The target, a bacterial protein containing an RpiR-type helix-turn-helix domain, had this sequence: MNKNQYYKRLILQNQIDDCRRVIDNSTNGRKTILLDTKQKEMFFELGTLFTAFLTKQDDKTHVKDLAKILSIPNATISRLFFEKDYLGFNKKKVLDALDSIERVSDKKFATLEEAQEKEVVC

The starting design was an 89-residue minibinder: MSKIISIEELKKLKEKLEKNGDPKSDIIIALVEINEAIVRFAERNKKKMSKKKREEFEKRVAKIQKMIFKHKEKLLKLLKKYLEKEEKQ

Predicted starting complex, target first:
């Protein structure tokens, strides 16, 4: 049980880092990026994993609920993570979305790490 | 490749891995259990879709199920680094 939550955090962090690298490796200095098919699948994977992992404890978490959880407009979440044909994005908005997912993932699964830290301190 | 791995198939895989007793099996068992969460998400969301959209969605989810297992060795490396830090405190 506790190992599964830790593994979820590691899987999400790996996907967040891969998606962040897509933006960081853009070389042209422009504010926008066009994502190719492979890159869009990486973002779909992250969105699906994140939503599926949150739904375990809350049966009613849906894509539209992510907007409230992440403080990001519904259209941005839908376009970035779930709409296959929407490819052009502002780089900063993508990085901000990734940062928000990272904060929720850390907070959601940090409770397990906090319990482990208390045991180690003893 | 186009079909989601079912809960029943995931349970069978888990049972085989538990009999193995190999410590590396613990991570694979956890990935199987995580994969079950993906199946539950997919089943909930499929109910709202037309037949054609459901088929496309299932293909994308099935790819995610297989990609999770392709990350096994990367996750083992990350987990090993984390466990080494925790042991040294």
């Amino acid at each position: 049980m506790n190992k599964n939550q830790y593994y979820k955090r590691l899987i999400l962090q790996n996907q967040i880092d891969d998606c962040r690298r897509v933006i960081d490796n853009s070389t042209n200095g422009r504010k926008t990026i066009l994502l190719d098919t492979k890159q869009k699948e990486m973002f779909f994977e992250l969105g699906t994993l994140f939503t599926a992992f949150l739904t375990k404890q809350d049966d009613k978490t849906h894509v539209k609920d992510l907007a409230k959880i992440l403080s990001i407009p519904n259209a941005t979440i839908s376009r970035l993570f779930f709409e296959k044909d929407y490819l052009g994005f502002n780089k900063k908005k993508v990085l901000d979305a990734l940062d928000s997912i990272e904060r929720v993932s850390d907070k959601k699964f940090a409770t397990l790490e906090e319990a482990q830290e208390k045991e180690v301190v003893c | 490749m186009s079909k989601i791995i079912s809960i029943e198939e995931l349970k069978k895989l888990k049972e085989k891995l538990e009999k193995n007793g190999d410590p590396k099996s613990d991570i694979i068992i956890a990935l199987v259990e995580i994969n079950e969460a993906i199946v539950r998400f997919a089943e909930r969301n499929k109910k709202k879709m037309s037949k054609k959209k459901r088929e496309e969605f299932e293909k994308r989810v099935a790819k995610i199920q297989k990609m999770i297992f392709k990350h096994k060795e990367k996750l083992l490396k990350l987990l090993k680094k984390y466990l080494e830090k925790e042991e040294k405190q």

The binder's second and third helices lay across a mostly helical site. Target residues Y7, L10, I11, F44, L49 and A52 offered nonpolar surface, among polar neighbors such as N4, N14, E41 and K84. All effects described here were computed from predicted structures of the interface, and none was measured. Each variant applied one or more swaps to the current lead, the best binder design up to that point.

The first swap was L78K, at a third-helix leucine with no consistent target contact. Predicted affinity stayed about the same. The lysine's hydrocarbon stem could rest against target L10, but that contact apparently added little, and the starting design remained the lead.

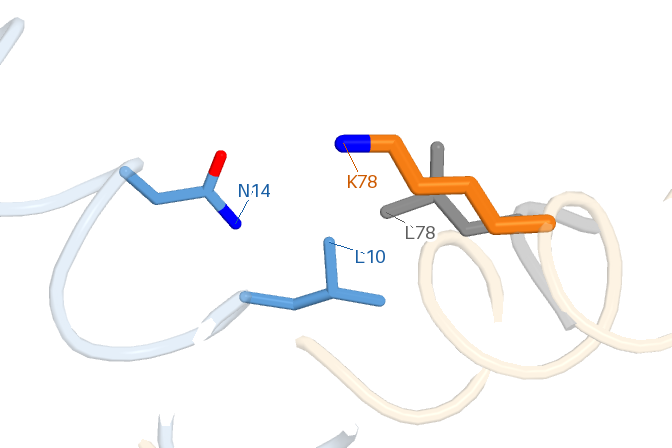
L78K near target L10 and N14, with the old binder laid onto the new pose, the old side chain gray, the new one orange and target residues blue. Dashes in these pictures mark polar contacts in a single prediction; some don't hold up in repeat predictions, and the text doesn't count them.

K74H replaced a lysine that lay against target N14 and hydrogen-bonded to it. The variant came out level in the prediction and was not kept. Histidine retained the packing without the hydrogen bond, suggesting that this bond was dispensable.

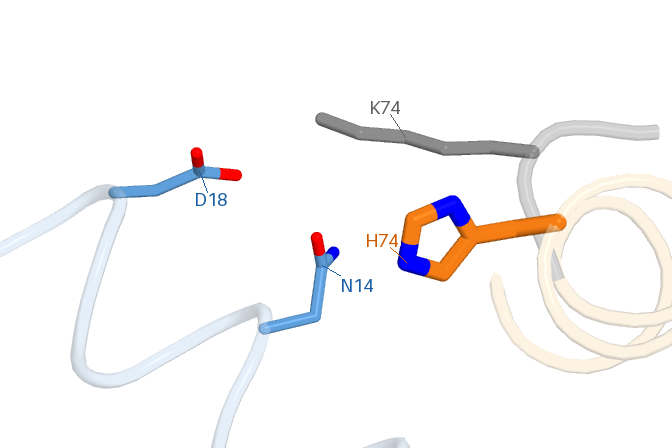
K74H beside target N14 and D18.

D26W, H71N and K74S came together. Binder D26 had grazed target K3 and Y7, H71 had brushed target N14 and Q15, and K74 had bonded to N14. This variant was predicted to bind more weakly. It had no reliable pose, so crowding by tryptophan could not be distinguished from the cost of shortening the side chains facing N14.

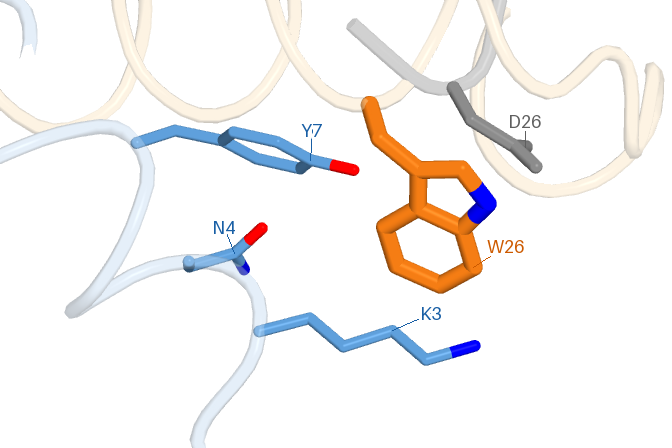
D26W with target K3, N4 and Y7.

Next, I34E changed an isoleucine nestled among target Y7, K8, I11 and F53, while K48Q changed a lysine at the fringe of target H62. Predicted affinity was lower, and the binder's placement became uncertain. Burying a charge in a largely nonpolar patch is costly, making I34E the likelier cause, though it was not tested alone.

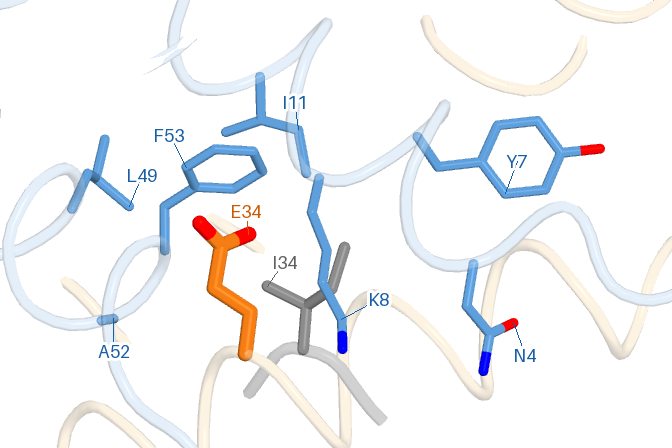
I34E amid target Y7, K8, I11 and F53.

Another variant combined I64L, M67L and L79G. Binder I64 had sat against target F44, E45, T48 and L49, whereas M67 only skimmed target E45 and L79 target Y7. Predicted binding hardly changed, and the lead stood. L64 kept only E45 and T48, L67 still skimmed E45, and G79 had no regular partner. Elsewhere, binder F41 reached target V63 and binder R44 bonded to target H62, perhaps offsetting the losses.

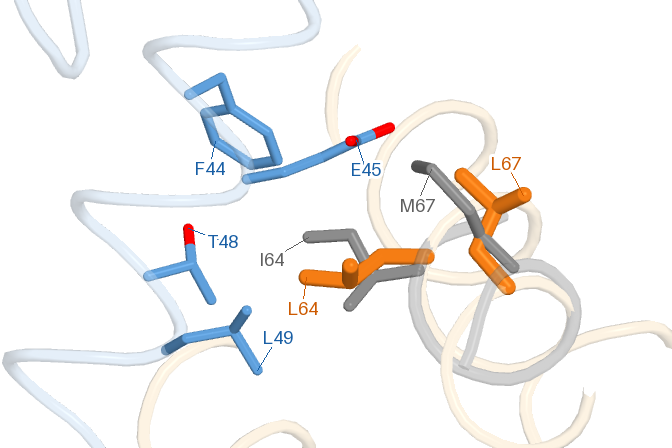
I64L and M67L with target F44, E45, T48 and L49.

M67L returned alongside E33Q and E86H. Binder E33 had hydrogen-bonded to target N4, M67 had skimmed target E45, and E86 had no stable contact. The prediction showed no real difference, so none was adopted. Glutamine preserved the bond to N4, which evidently needed no charge, and the other two positions stayed peripheral.

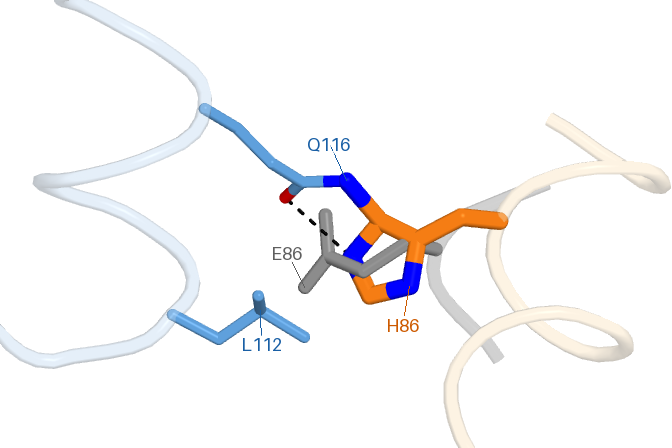
E86H near target L112 and Q116, with the old binder laid onto the new pose.

I27A shortened a side chain resting on target Y7, and K48Y replaced the lysine near target H62. The pair was predicted to impair binding and gave no trustworthy pose. Alanine may have left the Y7 ring poorly covered, but position 48 had now changed in two weaker predicted binders and could share the blame.

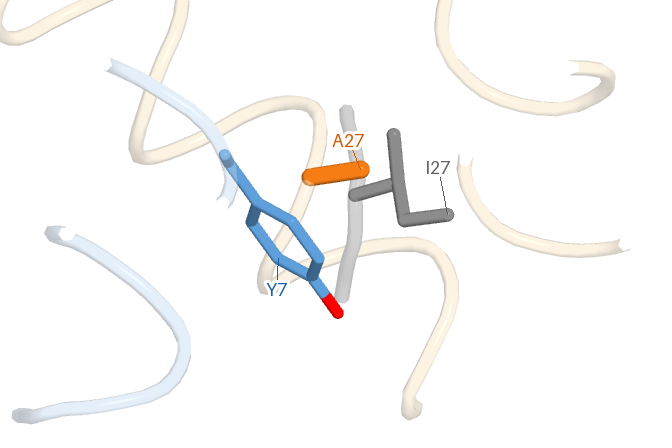
I27A beside target Y7.

D26H and A37M altered residues that made only glancing contact, D26 with target K3 and Y7, and A37 with target A52. Predicted affinity was essentially unchanged, and the starting design still led. Histidine remained marginal, while methionine extended to target K8 and F53. There seemed to be room for a longer side chain, but little reward for filling it.

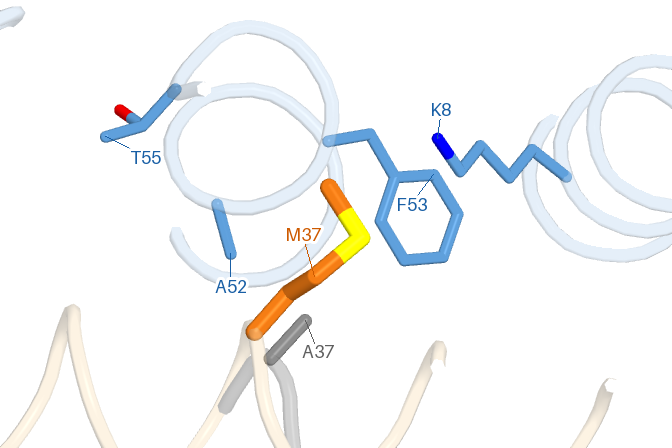
A37M with target K8, A52 and F53.

H71Y was paired with Y82D. The histidine had scarcely reached target N14 and Q15, and the binder's Y82 had leaned on target Y6. This variant was predicted to bind far more tightly and became the current lead. Y71 packed against target I11 and N14 and hydrogen-bonded to N14 and Q15, while D82 formed a hydrogen bond with Y6. Tyrosine plausibly suited this mixed patch by offering both a broad ring and a polar tip, although either swap could have contributed.

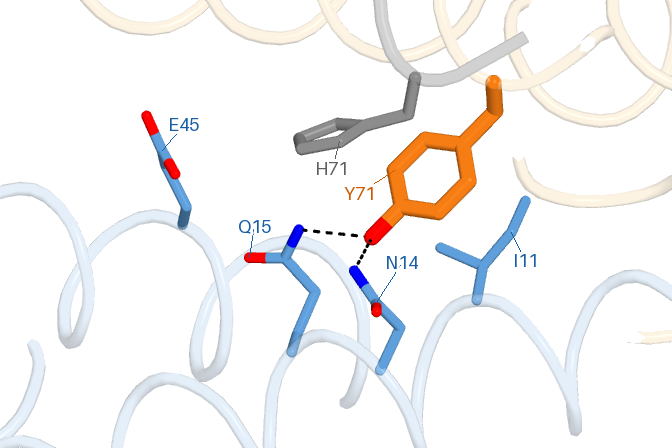
H71Y with target I11, N14, Q15 and E45.

Y71K then changed only that tyrosine, with its packing and its bonds to target N14 and Q15. Predicted affinity was much lower. Lysine kept the bond to Q15 but lost I11 and N14, and contacts shifted elsewhere along the binder. A flexible polar chain apparently could not substitute for the ring, pointing to Y71 as an anchor.

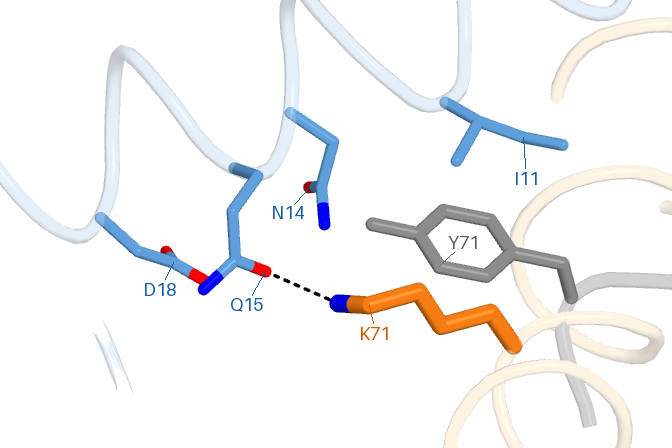
Y71K with target I11, N14, Q15 and D18.

R60I and L78Q followed. Binder R60 had lain against target E41 and F44 and formed a salt bridge with E41, while in this lead L78 touched target L10. The variant came out far behind in the prediction, with no dependable pose. Isoleucine cannot pair with a carboxylate, and position 78 had earlier tolerated lysine, so losing the arginine was the more probable cause.

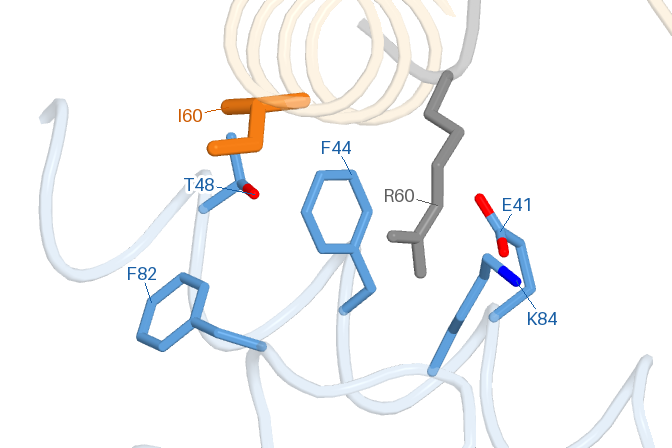
R60I near target E41, F44 and K84, with the variant laid onto the earlier design's pose.

A30L, I64R and L79Y each enlarged a contacting residue. A30 had sat on target Y7, I64 among target F44, E45, T48 and L49, and L79 against target Y6 and L112. The result was a much poorer predicted binder that found no convincing placement. Overcrowding was a reasonable explanation, though no single swap could be held responsible.

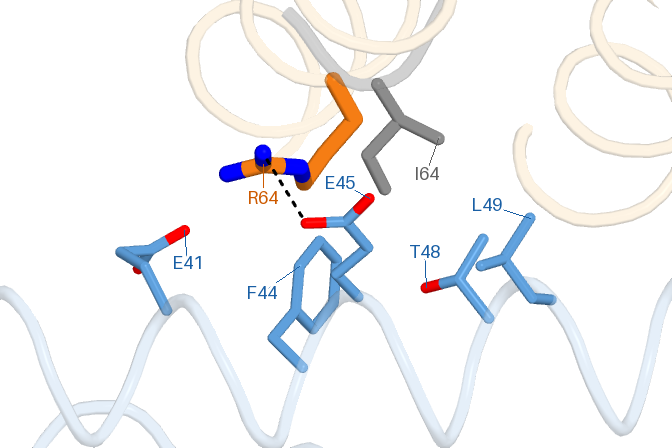
I64R among target F44, E45, T48 and L49.

I64T, on its own, changed the same isoleucine facing target F44, E45, T48 and L49. It was predicted to improve binding and became the new lead. Threonine touched only E45 and T48, but binder A37 settled onto target A52, binder I38 onto target T48, and binder R44 bonded to the backbone of target D59. The smaller side chain may have let the neighboring helix seat better.

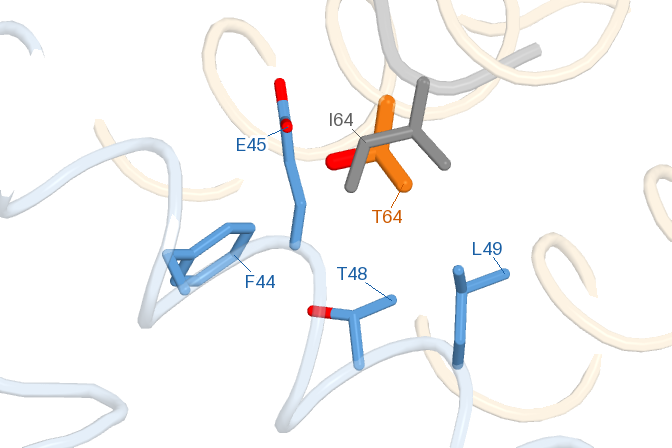
I64T with target F44, E45, T48 and L49.

L17A, K24E and N45R were tried together. Neither L17 nor K24 had a lasting target contact, and N45 only brushed target V63. Predicted affinity was higher, and the lead took on all three swaps. R45 lay against target F82, while A17 and E24 stayed out of contact and binder F41 and R44 each gave up some packing. Arginine's reach to the aromatic ring may have helped, but indirect effects of the other swaps could not be excluded.

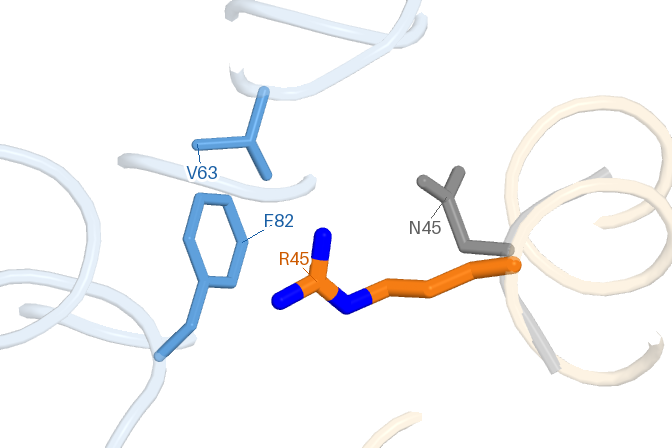
N45R with target V63 and F82.

F41Y added a hydroxyl to a binder ring that rested on target T48, T51 and F82. The variant was about as good a predicted binder, and phenylalanine stayed. Tyrosine kept both threonines and traded F82 for A52 without gaining a hydrogen bond, suggesting that the ring did the work.

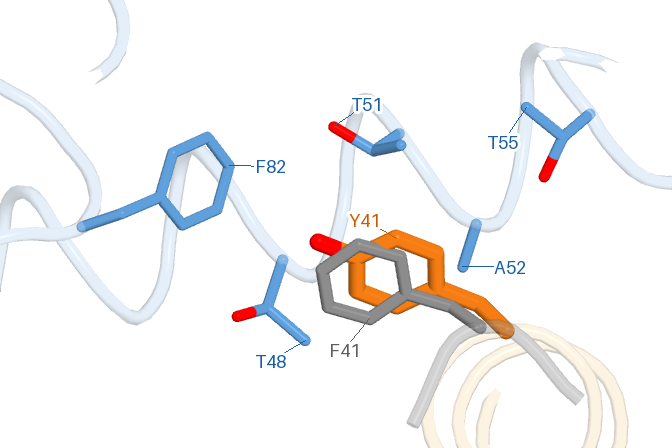
F41Y with target T48, T51, A52 and F82.

R45E, E56K and R60H altered three charged residues. R45 had packed against target F82, and E56 had formed a salt bridge with target K84. R60 had lain along target E41, F44 and K84, pairing with E41 and bonding to the F82 backbone. The combination was predicted to bind more weakly. The binder's E45 moved to target V63, K56 barely reached target D85, and H60 kept some packing and a hydrogen bond to E41. Both salt bridges were gone, probably accounting for part of the decline.

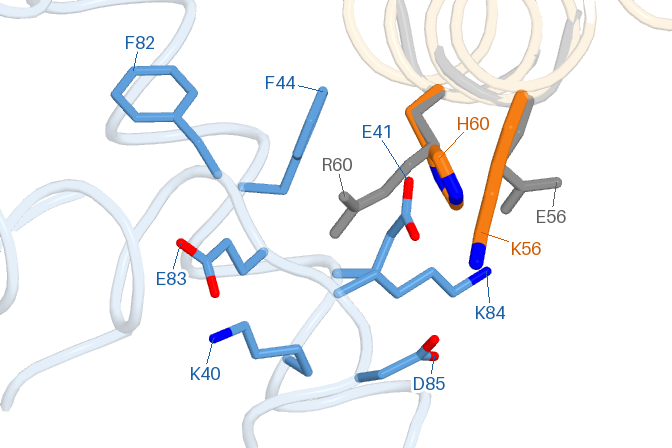
R60H and E56K with target E41, F44, K84 and D85.

Y71L revisited the tyrosine that covered target I11, N14 and Q15 and bonded to the latter two. It came out behind in the prediction. Leucine held only I11, and new packing elsewhere did not compensate. Lysine had supplied only a polar contact and leucine only a nonpolar one, so this patch seemed to need both.

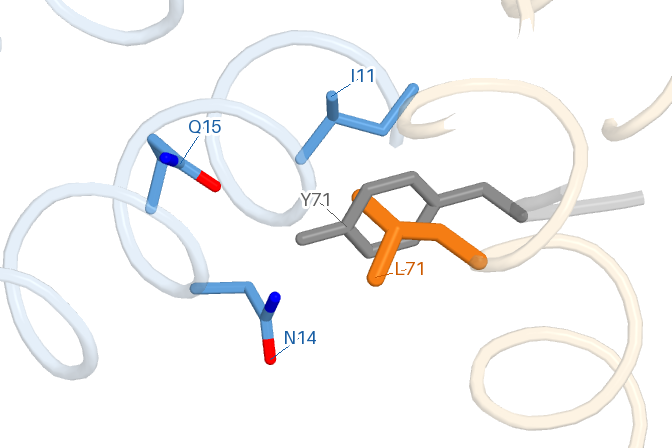
Y71L with target I11, N14 and Q15.

T64V, I68V and L78I were conservative swaps. T64 had touched target E45 and T48, I68 had packed against target L49, and L78 now only grazed target L10. Predicted affinity held steady, and the lead was retained. V64 added target F44, V68 drew back from L49, and I78 remained marginal. Valine resembles threonine in shape, so size may have mattered more than the hydroxyl at position 64, though the other swaps blurred the comparison.

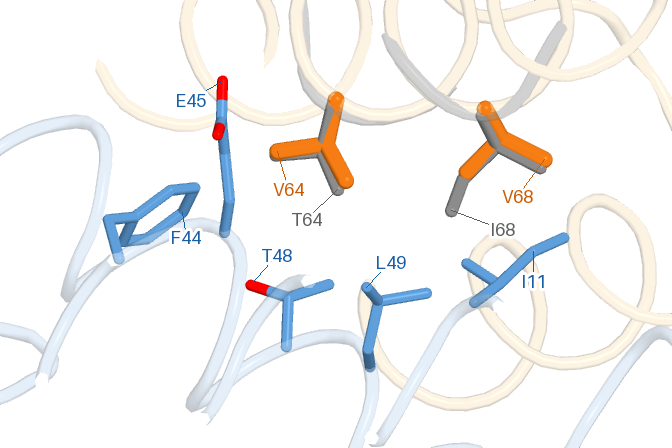
T64V and I68V with target F44, E45, T48 and L49.

L78I appeared again with I28Q and F69K. L78 had grazed target L10, while I28 and F69 had no persistent target contact. These swaps were predicted to impair binding. Q28 and K69 still had no partners, I78 skimmed target Y6 and L10, and binder I68 lost target L49. The contacts did not clearly explain the result, but replacing two hydrophobic residues might have unsettled the binder's own fold.

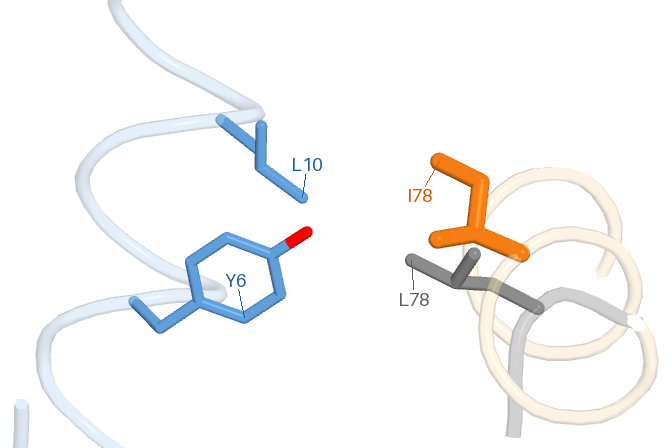
L78I beside target Y6 and L10.

The best design carried L17A, K24E, N45R, I64T, H71Y and Y82D. It had a confidently modelled interface and was predicted to bind far more tightly than the start: MSKIISIEELKKLKEKAEKNGDPESDIIIALVEINEAIVRFAERRKKKMSKKKREEFEKRVAKTQKMIFKYKEKLLKLLKKDLEKEEKQ

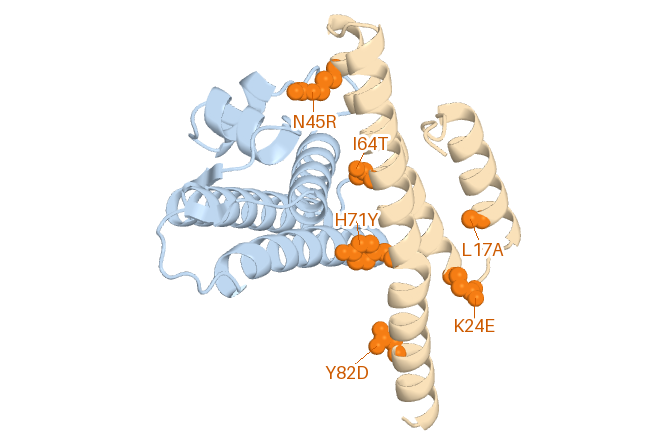
The final complex, with the target pale blue, the binder pale orange and side chains that differ from the start as orange spheres.

For this target, the predictions favored a tyrosine at binder position 71, covering target I11 while hydrogen-bonding to N14 and Q15. They also favored a compact residue such as threonine at position 64, facing target E45 and T48. Nonpolar side chains at binder 27, 30, 34 and 75 suited the surface around target Y7, K8 and I11, as did an aromatic ring at 41 over target T48 and T51. Support for charged positions came from combined swaps, and pointed to binder R60 against target E41, binder E56 against target K84, and binder R45 against target F82.

The clearest thing to avoid was replacing Y71 with lysine or leucine. More tentatively, the predictions disfavored a charge at binder 34, added bulk at 30 or 64, trimming I27, losing the salt bridges, and making I28 and F69 polar. Extra contact alone, as at positions 37 and 78, brought no predicted gain.